# Side-chain changes in a minibinder against a toluene-4-monooxygenase system B family protein

The target is a bacterial protein of the toluene-4-monooxygenase system B family.

Target sequence: MIDLAGAILVPSRRVRRRRGALAPSPSSFIEEPTMALFPVISNFQEDFVLLLLPVDTENTMDEVAAAAAHHSVGTRVAPRPDKVVRVRRQGASDFFPRDQRLAETGVRPMETLEFIFCDA

Starting binder sequence: DIYKRLFKYNALPIFKEGFSEEEIEKFKKEGDEEYKKYKDKIKTKEDLKEFQKKRLKKYGKIFLEKINQ

Predicted starting complex, target first:
């Protein structure tokens, strides 16, 4: 709907998100810090420890997997360069889509995620 | 022994983001004390992971409180 009660100039259409309202712009840099640190627990295949892994809600699941691998592979977990690391919830059979963003997954803070070597 | 390896590698937030060096040192001391209480009950890899998970959830809550300010 478009109402003209006169002084209306707010594009009410996309207000659902109340997003860009945060960094209105006293600064000239456009990408205000939208990164939000988010803790997950990494249960990496073949690792003997769990890790508290800070990631970013804007990360894709591939980026989350890379962060987890950085801390497990090459020290406690042997590299498998012909495999891809994918992410799923602890105990799930299905993996998150690789390009899905963490914020879209419904993962809760400190949730345990499995990181599994998969065929590419 | 195995606790020290864990502590070195990942028994707490291994990232200093959001934690001061004093906080990290405090967490290490607390982890030492808790491990001493439970070391005789940690017999399997799964036992160790459950012990780690309890500690990691504790530190994760502290981390969230700090970034939410």
């Amino acid at each position: 709907m478009i109402d003209l009660a006169g002084a209306i100039l707010v594009p009410s259409r996309r207000v659902r998100r109340r997003r860009g309202a945060l960094a209105p712009s006293p600064s000239s840099f456009i990408e205000e810090p939208t990164m939000a640190l988010f803790p997950v627990i990494s249960n990496f295949q073949e690792d003997f420890v769990l890790l508290l892994l800070p990631v970013d809600t804007e990360n894709t699941m591939d980026e989350v997997a890379a962060a987890a691998a950085h801390h497990s592979v090459g020290t406690r977990v042997a590299p498998r360069p012909d495999k891809v690391v994918r992410v799923r919830r602890q105990g799930a059979s299905d993996f998150f889509p690789r390009d899905q963003r963490l914020a879209e997954t419904g993962v809760r803070p400190m949730e345990t995620l499995e990181f599994i070597f998969c065929d590419a | 022994d195995i606790y020290k390896r864990l502590f070195k590698y990942n028994a707490l937030p291994i990232f200093k983001e959001g934690f001061s060096e004093e906080e990290i040192e405090k967490f290490k001391k607390e982890g030492d004390e808790e491990y001493k209480k439970y070391k005789d009950k940690i017999k399997t890899k799964e036992d160790l992971k459950e012990f780690q998970k309890k500690r990691l959830k504790k530190y994760g809550k502290i981390f969230l409180e700090k970034i939410n300010q």

All structures and effects described here are predictions from a structural model, plausible but not verified by experiment.

## Trial 1: N10L, P13L, L56F and L64Y

Four changes are made to the parent, meaning the best design so far, which here is the starting binder. In helix 1, N10 lies against target V49 and L51, while P13 has no consistent contact. In helix 3, L56 rests on target I41, L50, L51 and L52, and L64 on target P39, P109 and M110.

The result is a large predicted loss, and the changes are discarded. The model cannot place the variant reliably. Aromatic rings may be too bulky for the two leucine sites, but the effects of the changes cannot be separated.

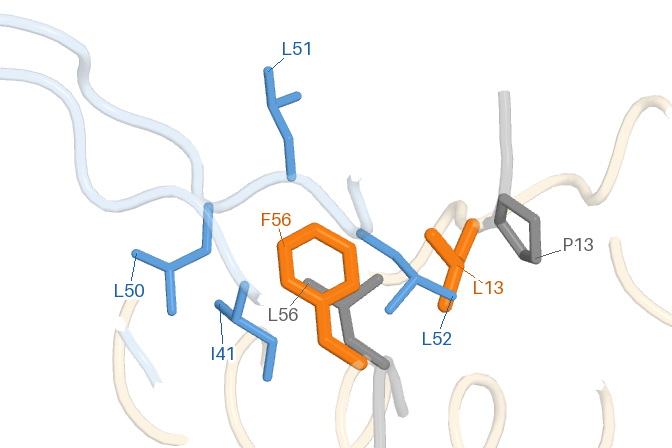
L56F and P13L, with the variant laid onto the parent's pose near target I41, L50, L51 and L52; old side chains are gray, new ones orange and target residues blue. The close-ups each come from a single predicted structure, whose polar contacts are dashed; the discussion ignores those that don't recur across predictions.

## Trial 2: L56F

Binder L56 alone becomes phenylalanine. The leucine sits in the hydrophobic patch formed by target I41, L50, L51 and L52.

This single change gives a large predicted loss and is dropped. No dependable binding arrangement emerges, so L56F could by itself account for trial 1. Phenylalanine is also hydrophobic, which suggests that its size or flat shape is the difficulty.

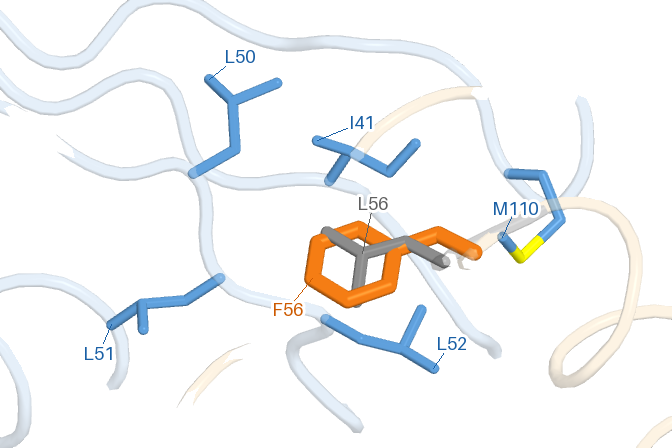
L56F beside target I41, L50, L51, L52 and M110.

## Trial 3: L6R, I14T, K53A and L64V

In helix 1 of the parent, L6 contacts target F48 and V49, and I14 contacts target H71. In helix 3, K53 lies along target L50, and L64 meets target P39, P109 and M110.

Together the changes bring a large predicted loss, and the parent stays. The variant's position on the target is uncertain. Each change shortens a side chain or makes it more polar, so nonpolar contact probably suffers, though no single change can be blamed.

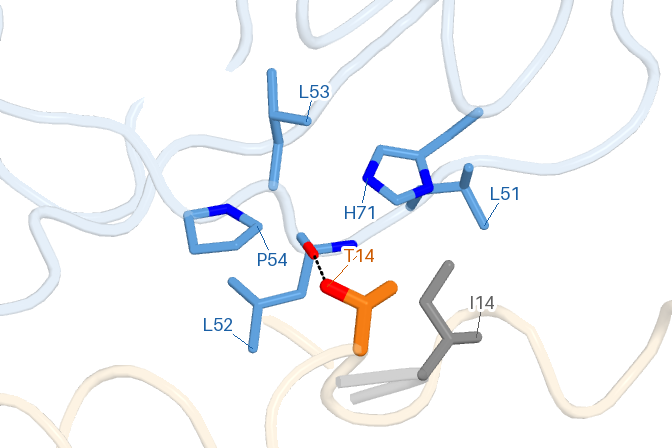
I14T with target L51, L52, L53, P54 and H71.

## Trial 4: K53F

Phenylalanine replaces binder K53, the helix 3 lysine that touches target L50.

The prediction is essentially unchanged, and the parent is retained. The ring keeps the contact with target L50 and also reaches I41 and T112. Elsewhere, binder N10 gains hydrogen bonds to the backbone of target L50 and L52, and binder P13 meets target H71. However, binder F15 leaves target P54, and binder L64 leaves target M110. Position 53 appears to have room for a ring, with the added contacts perhaps offset by those given up.

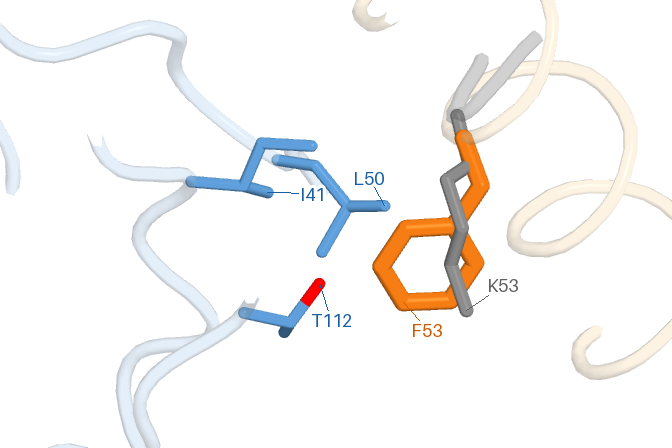
K53F with target I41, L50 and T112.

## Trial 5: K61L

Binder K61, in helix 3, only grazes target M110. It is changed to leucine.

A large predicted loss follows, so the lysine stays. The model finds no well-defined complex, and so marginal a contact does not explain why. The position may be mostly exposed to solvent, where a charged side chain is generally better suited than a hydrophobic one.

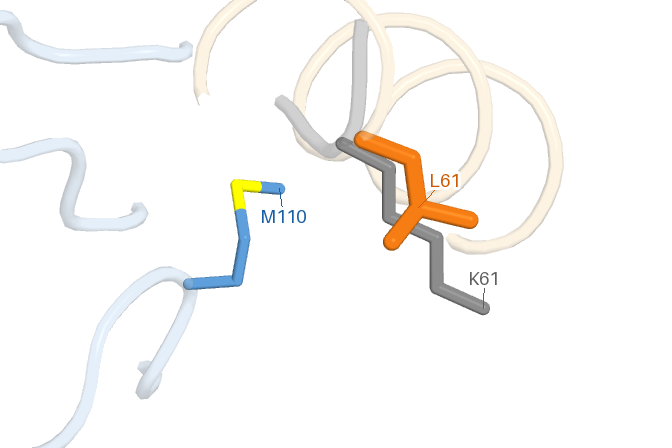
K61L next to target M110.

## Trial 6: L56I

Binder L56, which lies against target I41 and L50 to L52, is exchanged for its isomer isoleucine.

The exchange causes a large predicted loss and is not kept. The binder no longer docks in a reliable way. Since size and hydrophobicity are preserved, shape is the likely cause: isoleucine branches at the β-carbon, next to the backbone, which alters its reach and suits a helix somewhat less well.

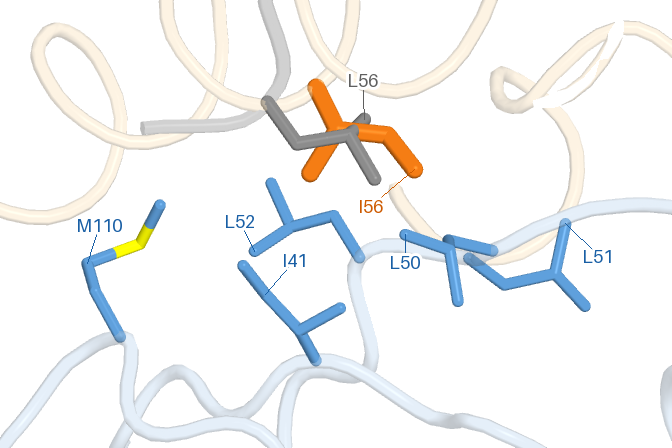
L56I among target I41, L50, L51, L52 and M110.

## Trial 7: L64I

Isoleucine replaces binder L64, which contacts target P39 and the loop residues P109 and M110 from helix 3.

Here too there is a large predicted loss, and the parent stands. No trustworthy placement is found for the variant. The surface formed by these prolines and the methionine seems to need the particular shape of leucine as well as its nonpolar character.

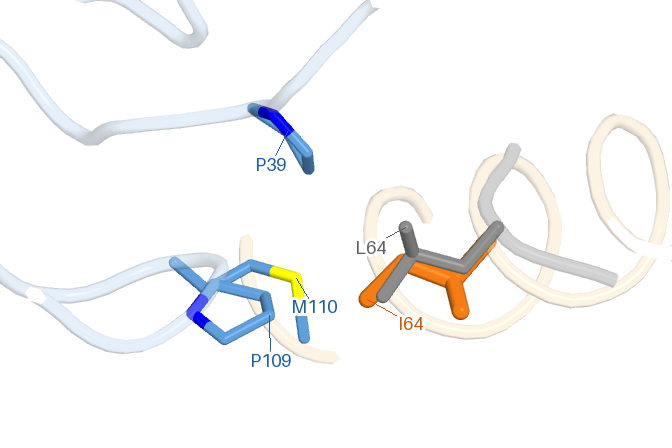
L64I, with the variant laid onto the parent's pose near target P39, P109 and M110.

## Trial 8: K49H

Binder K49, in helix 3, becomes histidine. The lysine hydrogen-bonds to target N43 and the backbone of D47, and lies against target F48 and L50.

The change yields a large predicted gain, and this variant becomes the parent. Of the lysine's contacts, H49 keeps only that with target L50, and the binder shifts on the target. Binder N10 now hydrogen-bonds to the backbone of target L50 and forms a backbone-to-backbone hydrogen bond with target L52. Binder P13 gains target L53, while binder F15 loses target P54.

The shorter side chain may let the binder settle more favorably along the target strand. The N10 bonds are unlikely to be the whole explanation, because they also appear in trial 4 without a gain.

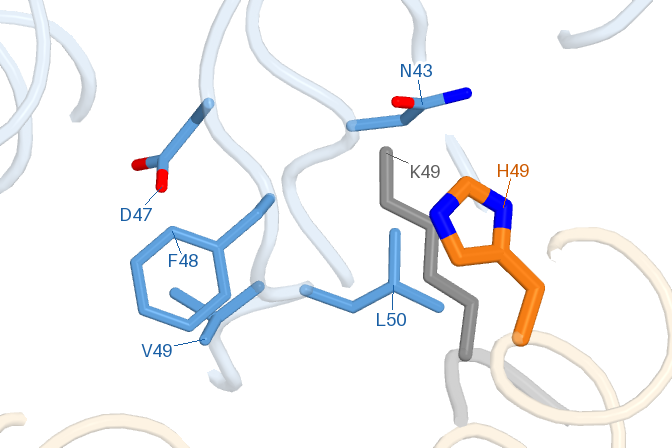
K49H with target N43, D47, F48, V49 and L50.

## Trial 9: I14Y, L56A, L64H and I67A

In the K49H parent, I14 of helix 1 contacts target L52 and P54. In helix 3, L56 covers target I41 and L50 to L52, L64 meets target P39, P109 and M110, and I67 touches target L37.

The combination amounts to a large predicted loss and is set aside. Its binding mode is unresolved. The alanines remove nonpolar surface, while tyrosine and histidine put rings with polar groups at aliphatic sites, and any of these could contribute.

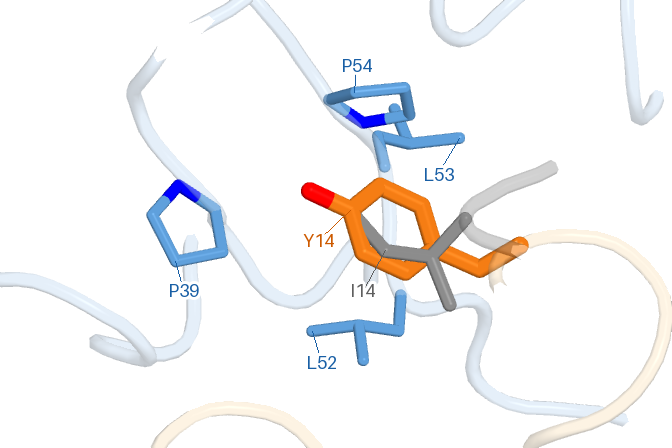
I14Y, with the variant laid onto the parent's pose near target P39, L52, L53 and P54.

## Trial 10: Y9E, N10T, E17L and E22K

In helix 1 of the parent, Y9 lies against target V49 and R76, and N10 hydrogen-bonds to the backbone of target L50 and L52. Binder E17, in the following loop, touches target P54, and E22 in helix 2 makes no lasting contact.

These changes produce a predicted gain, and all four are carried forward with K49H. E9 forms a salt bridge with target R76. T10 contacts target V49 and L50 and keeps the backbone-to-backbone bond with L52, although the hydrogen bond to L50 is gone. L17 rests on target P54, and K22 makes no steady contact. In addition, binder P13 reaches target P54, binder I14 reaches target L53, and binder K45 hydrogen-bonds to the backbone of target D47.

An acid opposite an arginine and more nonpolar groups against valine and proline are plausible benefits, but none is tested alone.

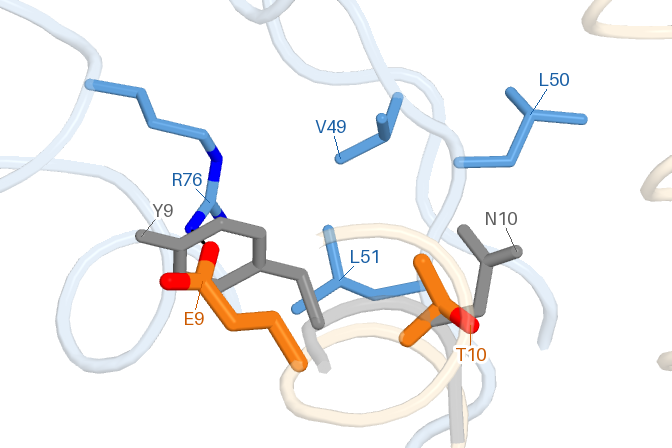
N10T and Y9E with target V49, L50, L51 and R76.

## Trial 11: I14A

Binder I14, which now spans target L52, L53 and P54, is shortened to alanine.

The outcome is a large predicted loss, and isoleucine is retained. A14 still touches target L52 and P54 but not L53. Binder P13 also loses target L53, and binder F63 loses target L37. A methyl group probably fills this nonpolar site too poorly to hold the neighboring contacts in place.

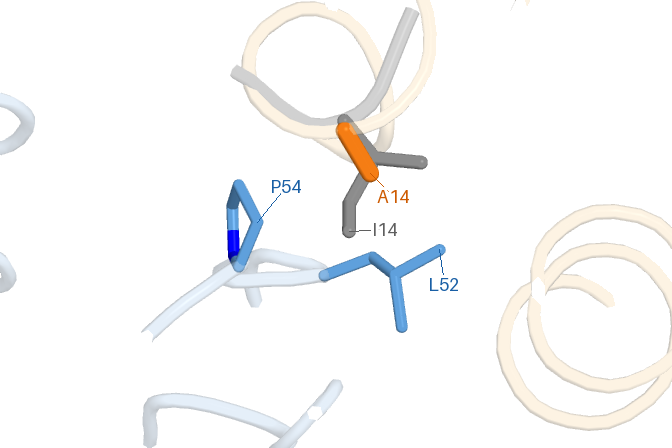
I14A, with the parent laid onto the variant's pose near target L52 and P54.

## Trial 12: K45A, K53L, L56V and L64V

All four changes fall in helix 3. Binder K45 hydrogen-bonds to the backbone of target D47 and touches F48, and binder K53 touches target L50. Binder L56 sits on target I41 and L50 to L52, and binder L64 on target P39, P109 and M110.

The variant shows a large predicted loss and is not adopted. The model cannot settle on an orientation for it. Shorter, β-branched residues at the two sensitive leucine sites are reasonable suspects, although the lysine changes may also matter.

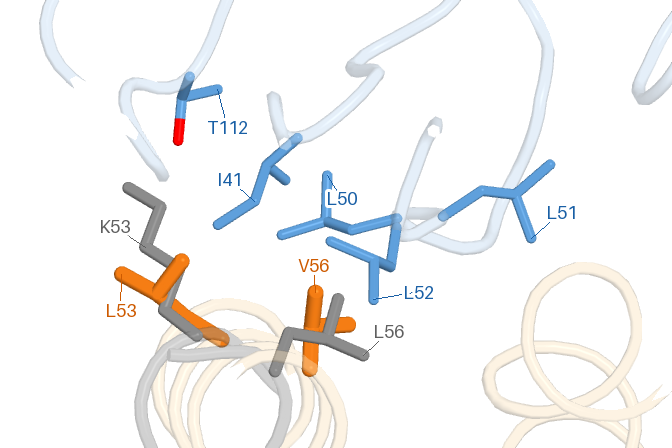
L56V and K53L with target I41, L50, L51, L52 and T112.

## Trial 13: Y59N

Asparagine replaces binder Y59, a helix 3 residue in only glancing contact with target L52.

This leads to a large predicted loss, leaving the parent in place. N59 brushes target L52 just as lightly. Binder I14 gains target P39 and binder L17 gains target L37, while binder P13 loses target P54 and binder I67 loses target L37. The direct contact does not explain the result. The tyrosine may support the binder's own fold, and asparagine is a comparatively poor helix former.

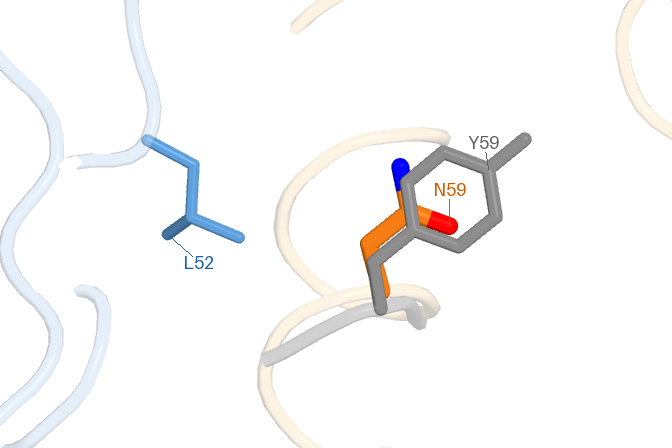
Y59N near target L52.

## Trial 14: L56V

Binder L56, still seated on target I41 and L50 to L52, is changed to valine on its own.

A large predicted loss results, and the change is rejected. No reliable complex is obtained, so L56V would suffice to explain trial 12. A larger residue, an isomer and a smaller residue each fare badly at this position, which points to a close steric match for leucine.

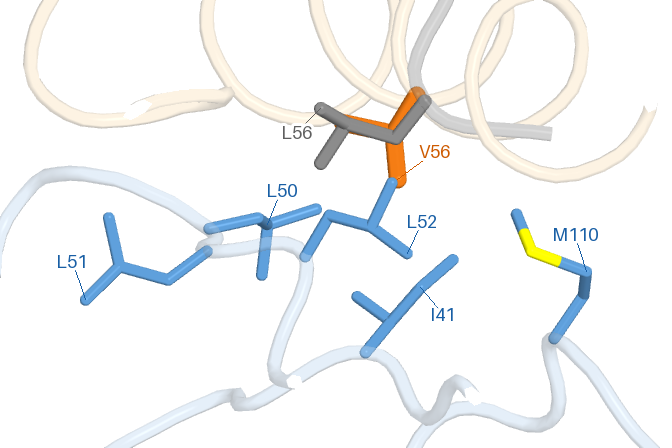
L56V beside target I41, L50, L51, L52 and M110.

## Trial 15: H49K

Binder H49 is returned to lysine. In the current parent, the histidine hydrogen-bonds to the backbone of target F48 and contacts target L50.

The reversal carries a large predicted loss, so histidine remains. K49 again hydrogen-bonds to target N43 and the backbone of D47, and it touches target F48, V49 and L50. Meanwhile, binder K45 loses its bond to target D47, binder Q52 no longer lies against target L50, and binder K57 leaves target M110. Consistent with trial 8, lysine seems to make its own contacts at the expense of the wider fit.

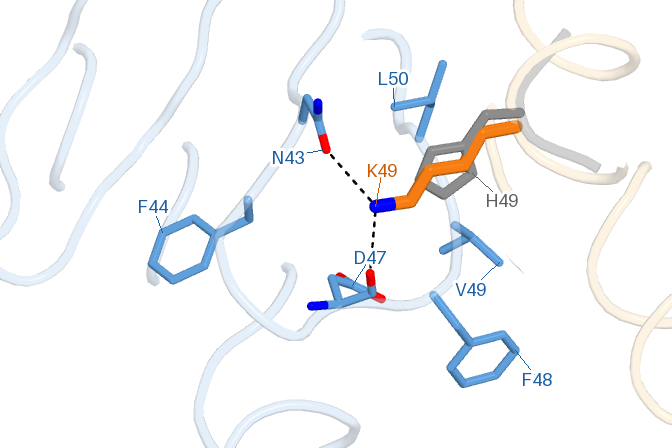
H49K, with the parent laid onto the variant's pose near target N43, F44, D47, F48, V49 and L50.

## Trial 16: K61L

The change from trial 5 is applied to the current parent, in which binder K61 still only skims target M110.

It gives a predicted loss and is not carried forward. This time the complex is defined, and L61 sits against target M110. Leucine is unfavorable in both backgrounds, and the contacts do not show why. Losing a surface charge may cost more than the nonpolar contact returns.

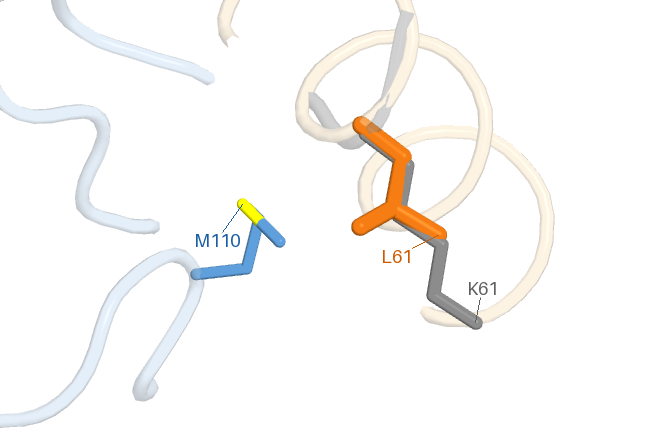
K61L with target M110.

## The resulting design

The best design is the variant from trial 10, carrying Y9E, N10T, E17L, E22K and K49H. It represents a large predicted gain over the starting binder, and its interface is modelled with confidence.

Final binder sequence: DIYKRLFKETALPIFKLGFSEKEIEKFKKEGDEEYKKYKDKIKTKEDLHEFQKKRLKKYGKIFLEKINQ

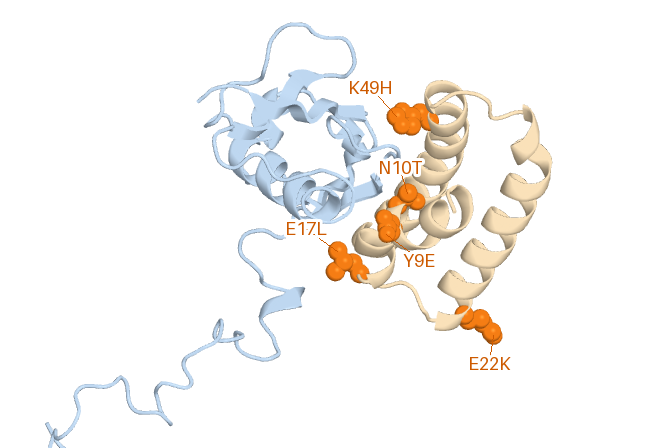
The whole final complex, with the target in pale blue, the binder in pale orange and the side chains that differ from the start as orange spheres.

## What the target asks of a binder

The predictions favor closely fitted nonpolar side chains around target V49 to P54 and the neighboring surface. On binder helix 3, they favor leucine at 56, against target I41 and L50 to L52, and leucine at 64, against target P39, P109 and M110. Binder F63 and I67 extend this contact to target L37. On helix 1, position 14 appears to need a substantial aliphatic residue such as isoleucine against target L52 to P54, with binder P13 and L17 alongside.

Among polar residues, histidine is favored over lysine at binder position 49. The modelled interface also includes hydrogen bonds from binder T10, K45, H49 and Q52 to the target backbone, and a salt bridge from binder E9 to target R76. The same arginine lies near the like charge of binder R5, which is untested. E9, T10, L17 and K22 are supported only as a group, while position 53 accepts either lysine or phenylalanine in the starting background.

The predictions argue against aromatic or β-branched residues at binder position 56, isoleucine at 64 and alanine at 14. They also favor keeping binder Y59 and K61, although both lie at the margin of the interface. Extra contacts from a single side chain, as with K49, F53 or L61, do not by themselves bring a predicted gain.